# Designing a minibinder against a Pseudomonas PilZ domain-containing protein

The target is a PilZ domain-containing protein from Pseudomonas.

Target sequence: MSQTYQGTASVLLASRHLGVEPDECLNENVTVRLSESGTPTIARLEVDQPVQWPGHANHVEVRLPDGSVVKGVIVEINRQAEHAAWLTFSLDD

Starting binder sequence: SFERIALLSVEALGDPQEVEEQLRKLLRKFLRYMSRREAERIVIEAIRRFYREERREARGERRRRLRRQERRVIETARRVARELEREMRQ

Co-folded model of the target and the binder:
Amino acid sequence: MSQTYQGTASVLLASRHLGVEPDECLNENVTVRLSESGTPTIARLEVDQPVQWPGHANHVEVRLPDGSVVKGVIVEINRQAEHAAWLTFSLDD
Amino acid sequence: SFERIALLSVEALGDPQEVEEQLRKLLRKFLRYMSRREAERIVIEAIRRFYREERREARGERRRRLRRQERRVIETARRVARELEREMRQ
Repeated sequence: MSQTYQGTASVLLASRHLGVEPDECLNENVTVRLSESGTPTIARLEVDQPVQWPGHANHVEVRLPDGSVVKGVIVEINRQAEHAAWLTFSLDD
Repeated sequence: SFERIALLSVEALGDPQEVEEQLRKLLRKFLRYMSRREAERIVIEAIRRFYREERREARGERRRRLRRQERRVIETARRVARELEREMRQ
């Protein structure tokens, strides 16, 4: 489904590496814009507010108000501002 | 690209107990777009590149351990790819 969601969501950012305990930062009630496109499906997450980042973030999980979860491996992060950001990720099914 | 997604996904493999499930998710995604043999090739190459980098400064027993682990992960990827191909034909 190639769609855009705008609204609040929970955003879990993680640093996951083989043999290492994950470092996770949960951000609740984040105003986001979430969209999907591409082959394989790539999603883009934009946040309008400061969020907490783990070191070397490489995984994201977005939980929407209806209970659905959109998650995957981070492909690209905009690293210019710690308070405003976007990232792209490869959707897990 | 699929190659970049595979490499990033292999780098993000976490708990060794979850490696098989993570490889399954990755391979299932790729099989929607390409043959089992092609998906397998791309994922295995990503695994080899990851472990090649891990071995760059490793010596002795650590280097041997990394080679054994690489073989196990590659074998898992091959098995999972064949299992998924079989499931898709049902």

However plausible they seem, the structures and binding effects described here are computed predictions, not measurements.

## 1. F2A+L13S+Y33L

Q: The starting binder is the first reference. What follows from combining F2A in helix 1, L13S in the next loop and Y33L in helix 2?

A: The combination is expected to hurt badly. In the reference, F2 rests on target P40, Y33 on target T39 and P40, and L13 grazes target L18. The mutant has no reliable predicted binding position. All three side chains shrink, which may cost packing, but no single change can be blamed.

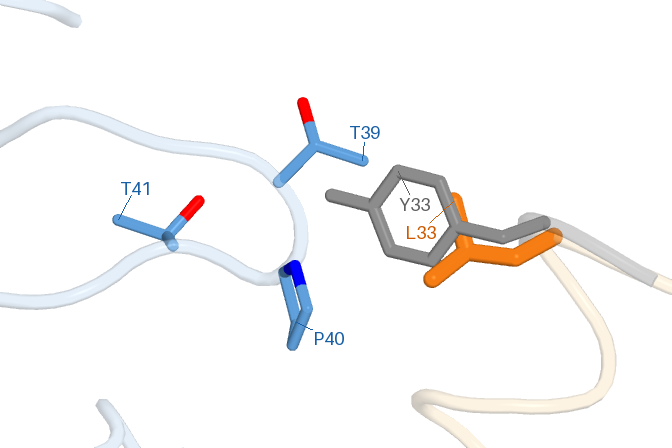
Y33L near target T39, P40 and T41, overlaid on the reference pose, with the old side chain gray, the new one orange and target residues blue. Throughout, dashed lines are the polar contacts of just the one model drawn; some don't hold up in repeat predictions, and the text doesn't count them.

## 2. K29A

Q: What does K29A in helix 2 do?

A: It is expected to hurt severely. K29 hydrogen-bonds to target S90 and the backbone of target L91. Alanine's methyl group can make neither bond, and the binder is no longer placed with confidence, suggesting that this lysine is an anchor.

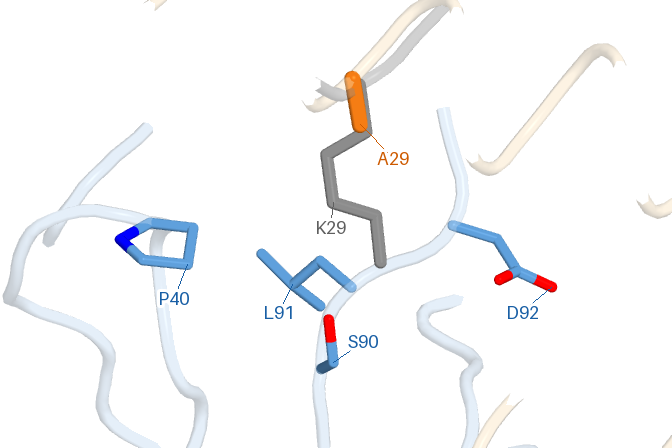
K29A with target P40, S90, L91 and D92.

## 3. L13F

Q: How does the loop change L13F fare?

A: This change is expected to help, and the mutant becomes the reference. Like leucine, F13 only brushes target L18, but binder F50 now packs against target H17 and L18. The aromatic ring may act indirectly, adjusting how the binder meets this target loop.

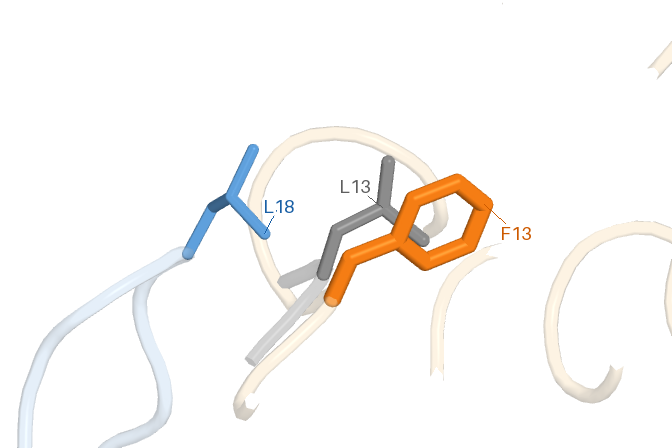
L13F beside target L18.

## 4. G14V

Q: What happens with G14V, next along the binder loop?

A: Valine is expected to hurt. It keeps glycine's backbone hydrogen bond to target G19 and adds packing on target R16 and P22. However, binder P16 loses its packing on target G19, as does binder F50 on target H17. A branched residue may strain a loop shape that glycine adopts easily.

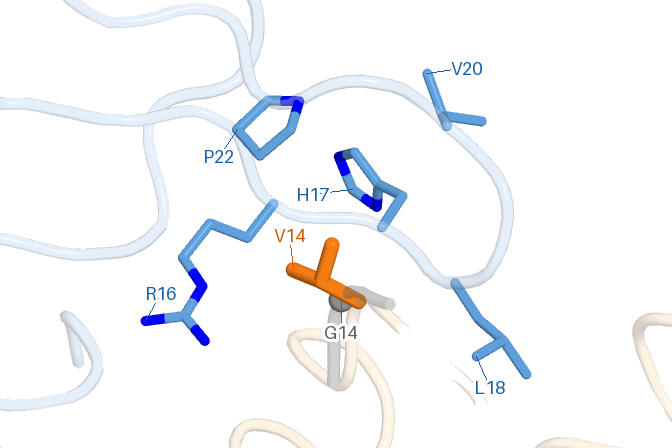
G14V among target R16, H17, L18, V20 and P22.

## 5. F2L

Q: How does F2L in helix 1 compare with the reference?

A: Little difference is expected, so F2 stays. Phenylalanine covers target T39 and P40, whereas leucine keeps only P40, which may be nonpolar contact enough. Elsewhere, binder K29 gains a salt bridge to target D92, and binder F50 comes off target H17.

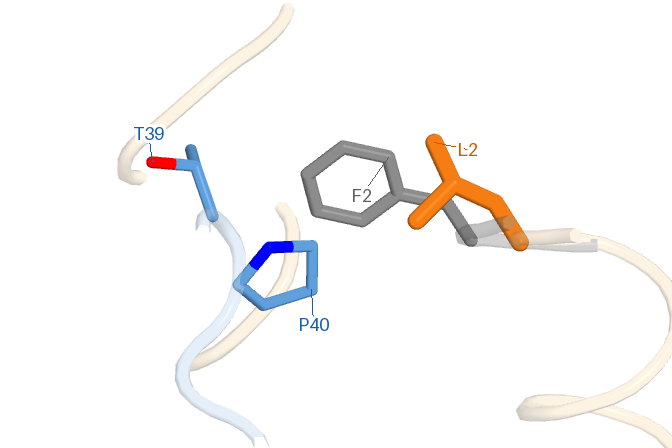
F2L beside target T39 and P40.

## 6. Y33G

Q: Y33G removes a side chain from helix 2. What is the effect?

A: Predicted binding is about the same, and the change is not kept. Tyrosine's packing on target T39 and P40 disappears, and glycine makes no lasting contact. Either the ring contributes little, or a new salt bridge from binder K29 to target D92 offsets its loss.

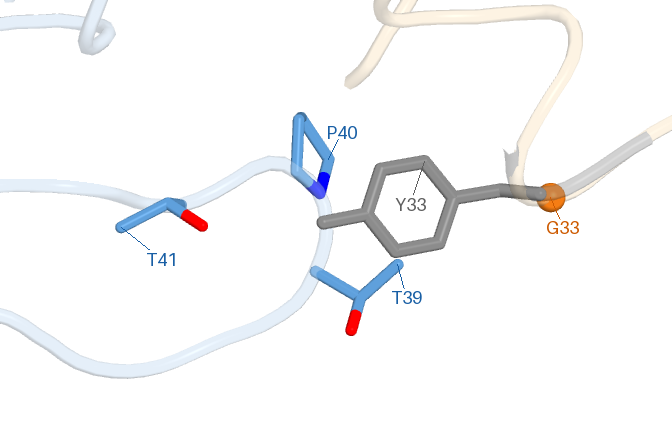
Y33G with target T39, P40 and T41.

## 7. S9Y

Q: What comes of S9Y in helix 1?

A: The change is expected to hurt. Serine hardly reaches target V73, while tyrosine packs on target V73 and S90 and hydrogen-bonds to target D92 and the S90 backbone. Binder K29 also gains a bond to the backbone of target T41, though binder F50 loses target H17. These contacts, mostly gains, do not explain the result.

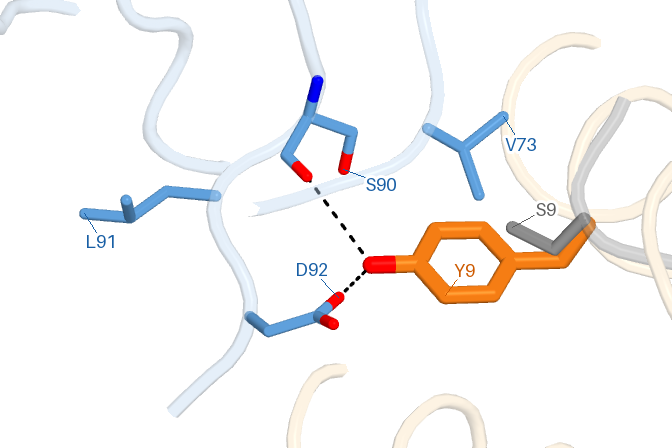
S9Y with target V73, S90, L91 and D92.

## 8. E11N

Q: E11N takes a negative charge off helix 1. How does the mutant do?

A: It is expected to be neutral, so the reference stands. Glutamate skims target R16, H17 and L18, and asparagine does likewise while also grazing target N58. Such light contact seems not to depend on the charge.

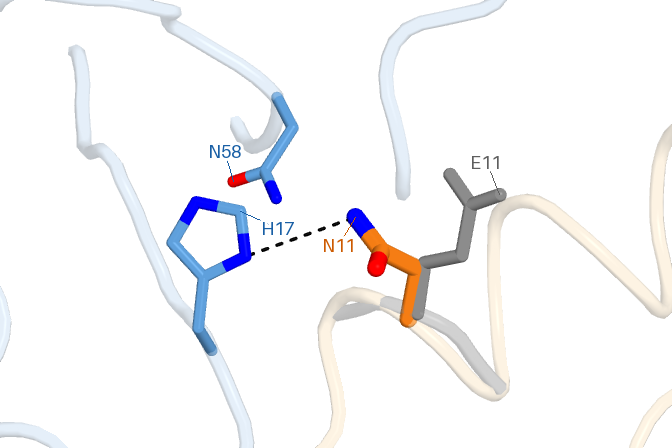
E11N near target H17 and N58.

## 9. L8G

Q: What is the effect of L8G in helix 1?

A: Losing this leucine is expected to hurt. L8 packs against V75 on a target strand, whereas glycine manages only faint contact with target V73. The likely cost is hydrophobic packing, and glycine may also loosen the helix.

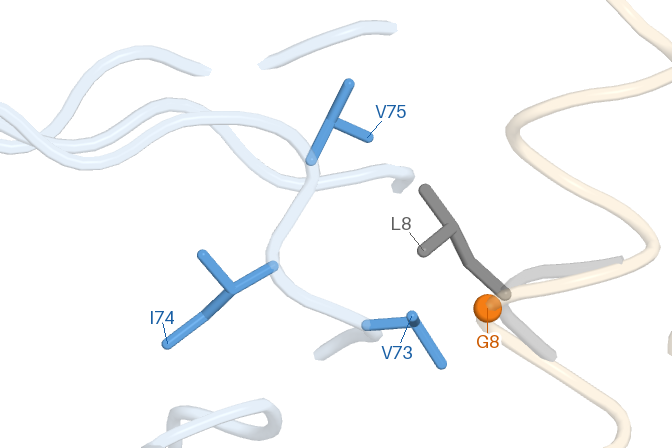
L8G with target V73, I74 and V75.

## 10. R32Y

Q: How does R32Y in helix 2 fare?

A: It is expected neither to help nor to hurt, and R32 stays. Arginine's salt bridge to target D93 goes, and tyrosine finds no stable partner on the target. Binder K29 pairs with target D92, so one charge pair may stand in for another.

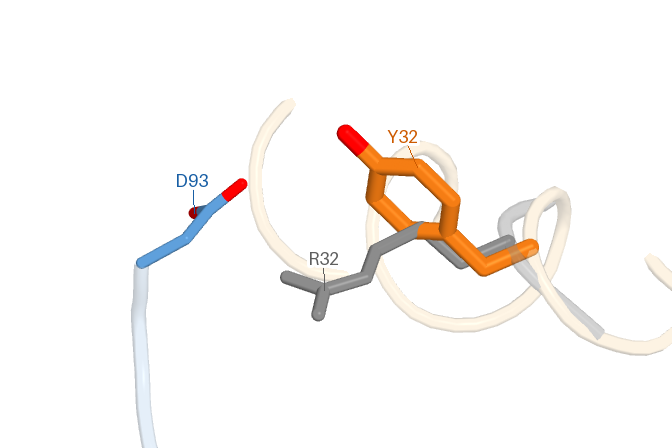
R32Y near target D93.

## 11. A12D

Q: What happens when helix 1 carries A12D?

A: Aspartate is expected to hurt greatly. Alanine lies in light contact with target R16, N58 and V73, and the mutant yields no trustworthy complex. Even with an arginine nearby, there may be too little room or water for a carboxylate.

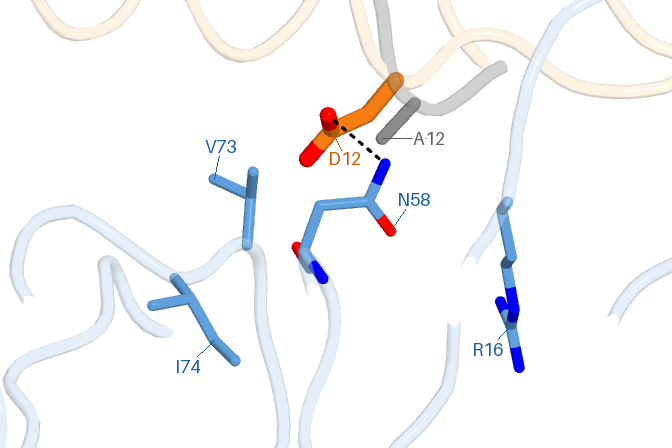
A12D among target R16, N58, V73 and I74.

## 12. R4I+I5V+Y33E

Q: What do R4I+I5V in helix 1 and Y33E in helix 2 do together?

A: They are expected to hurt badly. In the reference, R4 hydrogen-bonds to the backbone of target V75, I5 packs on target P40 and S90, and Y33 lies on target T39 and P40. The mutant cannot be placed reliably. Isoleucine's side chain cannot donate that bond, valine has less reach, and glutamate adds charge, but their effects cannot be separated.

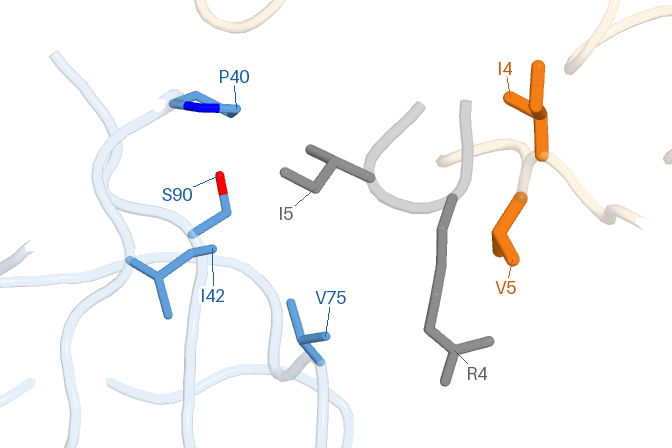
R4I+I5V overlaid on the reference pose, with target P40, I42, V75 and S90.

## 13. R28Y

Q: Where does R28Y in helix 2 leave the binder?

A: Expected binding stays roughly level, and the change is dropped. Arginine just reaches target D93, while tyrosine packs against it. Binder K29 gains the bridge to target D92 and binder F50 loses target H17, apparently with little net effect.

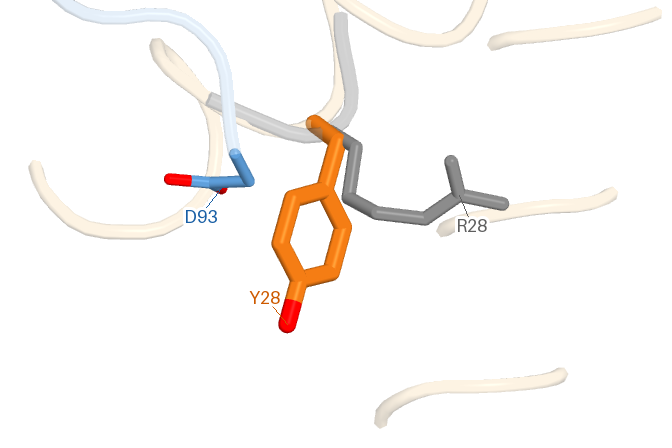
R28Y beside target D93.

## 14. Y33L

Q: What does Y33L in helix 2 do on its own?

A: No real effect is expected, so Y33 remains. Leucine rests on target T39 and P40 as tyrosine does. This suggests that mutant 1 suffers from F2A, L13S or the combination rather than from Y33L alone.

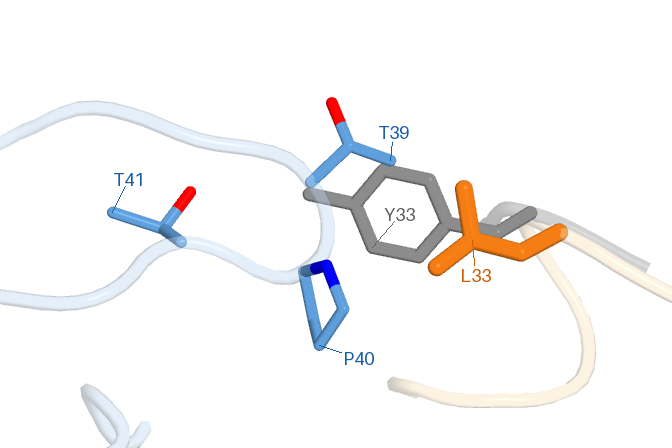
Y33L with target T39, P40 and T41.

## 15. F30H+E57K+V73F

Q: How does the binder respond to F30H+E57K+V73F, in its helices 2, 3 and 4 respectively?

A: Together they are expected to help, and all three join L13F in the reference. Binder positions 30 and 57 make no persistent target contact before or after, while binder 73 goes from none to brushing target L18. Binder K29 gains the bridge to target D92 and binder F50 loses target H17, but neutral mutants show both shifts too. The contacts leave the gain unexplained, and no one change can be credited.

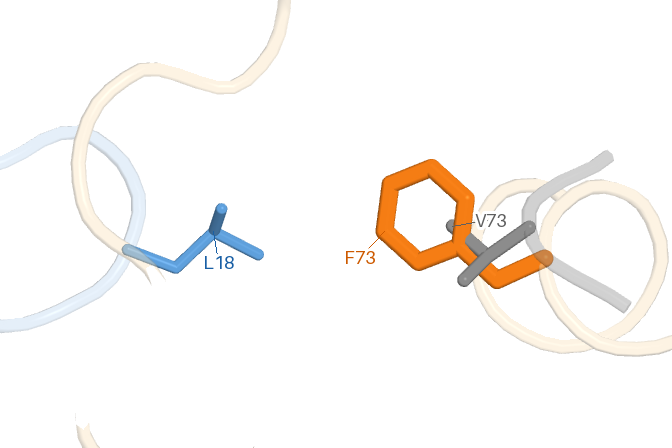
Binder V73F near target L18.

## 16. G14V

Q: What does the loop change G14V do in this new reference?

A: Here it is expected to hurt severely, more than in mutant 4. G14 bonds backbone to backbone with target G19, and with valine no dependable binding position emerges. Both results fit a loop that needs glycine's small size or backbone freedom.

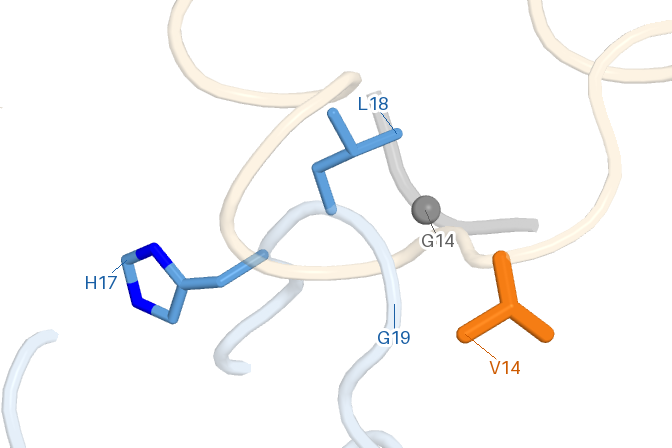
G14V overlaid on the reference pose, with target H17, L18 and G19.

## 17. L8I+G14V+R32E

Q: What results from L8I+G14V+R32E, spanning helix 1, the loop and helix 2?

A: This set is expected to hurt greatly. The reference has L8 against target V75, G14 bonded to target G19 and R32 paired with target D93, while the mutant's placement is uncertain. G14V alone does similar damage, so the effects of reshaping position 8 and reversing the charge at 32 remain unknown.

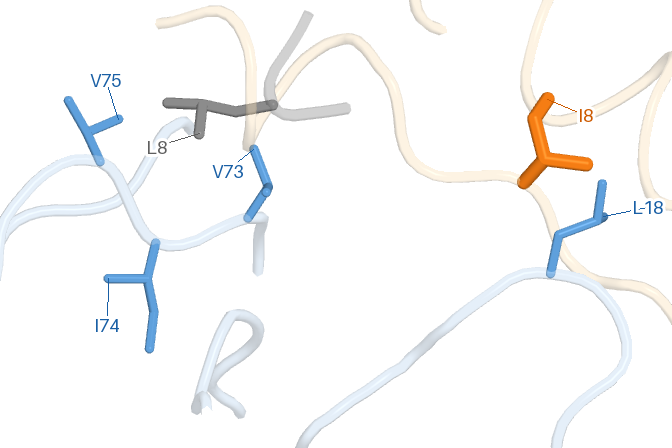
L8I overlaid on the reference pose, with target L18, V73, I74 and V75.

## 18. R4F

Q: How does R4F in helix 1 turn out?

A: Phenylalanine is expected to hurt badly. Its ring cannot replace arginine's hydrogen bond to the backbone of target V75, and no convincing complex is predicted. That strand may need a polar partner here, which would also fit mutant 12.

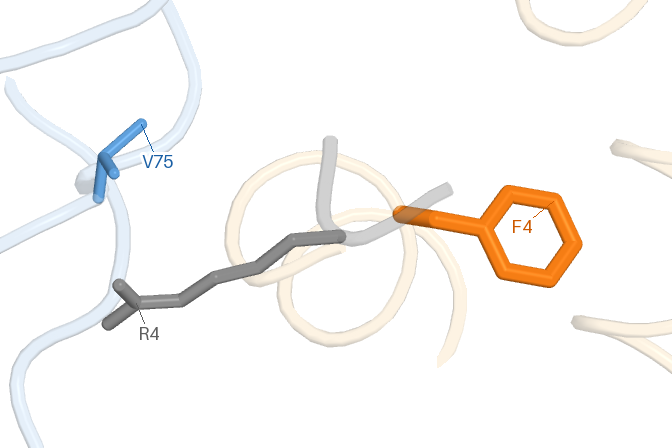
R4F overlaid on the reference pose, beside target V75.

## 19. Y51H

Q: What is the effect of Y51H in helix 3?

A: Histidine is expected to help, and the change is kept. Tyrosine grazes target L18, whereas histidine has no consistent target contact. Binder F73 now packs against target L18, so the smaller ring may give it room to settle.

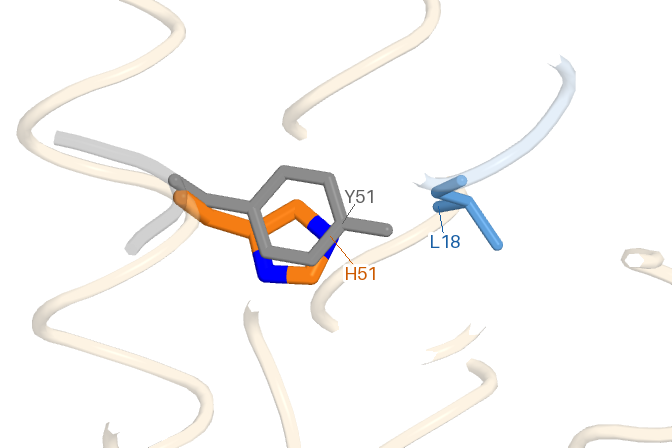
Y51H near target L18.

## The resulting design

The best design is mutant 19, which carries L13F+F30H+Y51H+E57K+V73F. It is predicted to bind far better than the starting binder, and its interface is modelled with confidence.

Final sequence: SFERIALLSVEAFGDPQEVEEQLRKLLRKHLRYMSRREAERIVIEAIRRFHREERRKARGERRRRLRRQERRFIETARRVARELEREMRQ

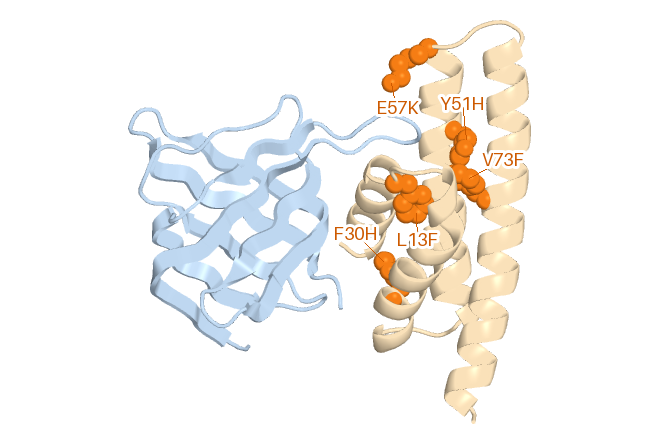
The whole final complex, with the target pale blue, the binder pale orange and side chains that differ from the start as orange spheres.

## What this target wants from a binder

Along the target's strands, the predictions favor a hydrophobic leucine at binder position 8 against target V75, a small alanine at 12, and lysine at 29 reaching target S90, L91 and the adjoining D92. They also favor arginine over phenylalanine at 4, although its hydrogen bond is not among the final contacts. Binder I5 packs on target P40 and S90 but is never changed alone.

At the target loop around L18 and G19, they favor backbone pairing with nonpolar packing around it. Binder F13 and G14 supply the backbone hydrogen bonds, while binder P16 and F73 rest on target L18. Histidine is preferred to tyrosine at binder 51, perhaps because it lets F73 pack.

Binder F2 and Y33 cover target P40, yet position 2 accepts leucine and 33 accepts leucine or glycine. Binder positions 11, 28 and 32 each tolerate the single change tried.

The predictions disfavor valine at binder 14, aspartate at 12, tyrosine at 9, and stripping the side chain from 8 or 29. Extra contacts alone are a poor guide: S9Y adds them and is expected to hurt, while the changes expected to help make little direct contact when introduced.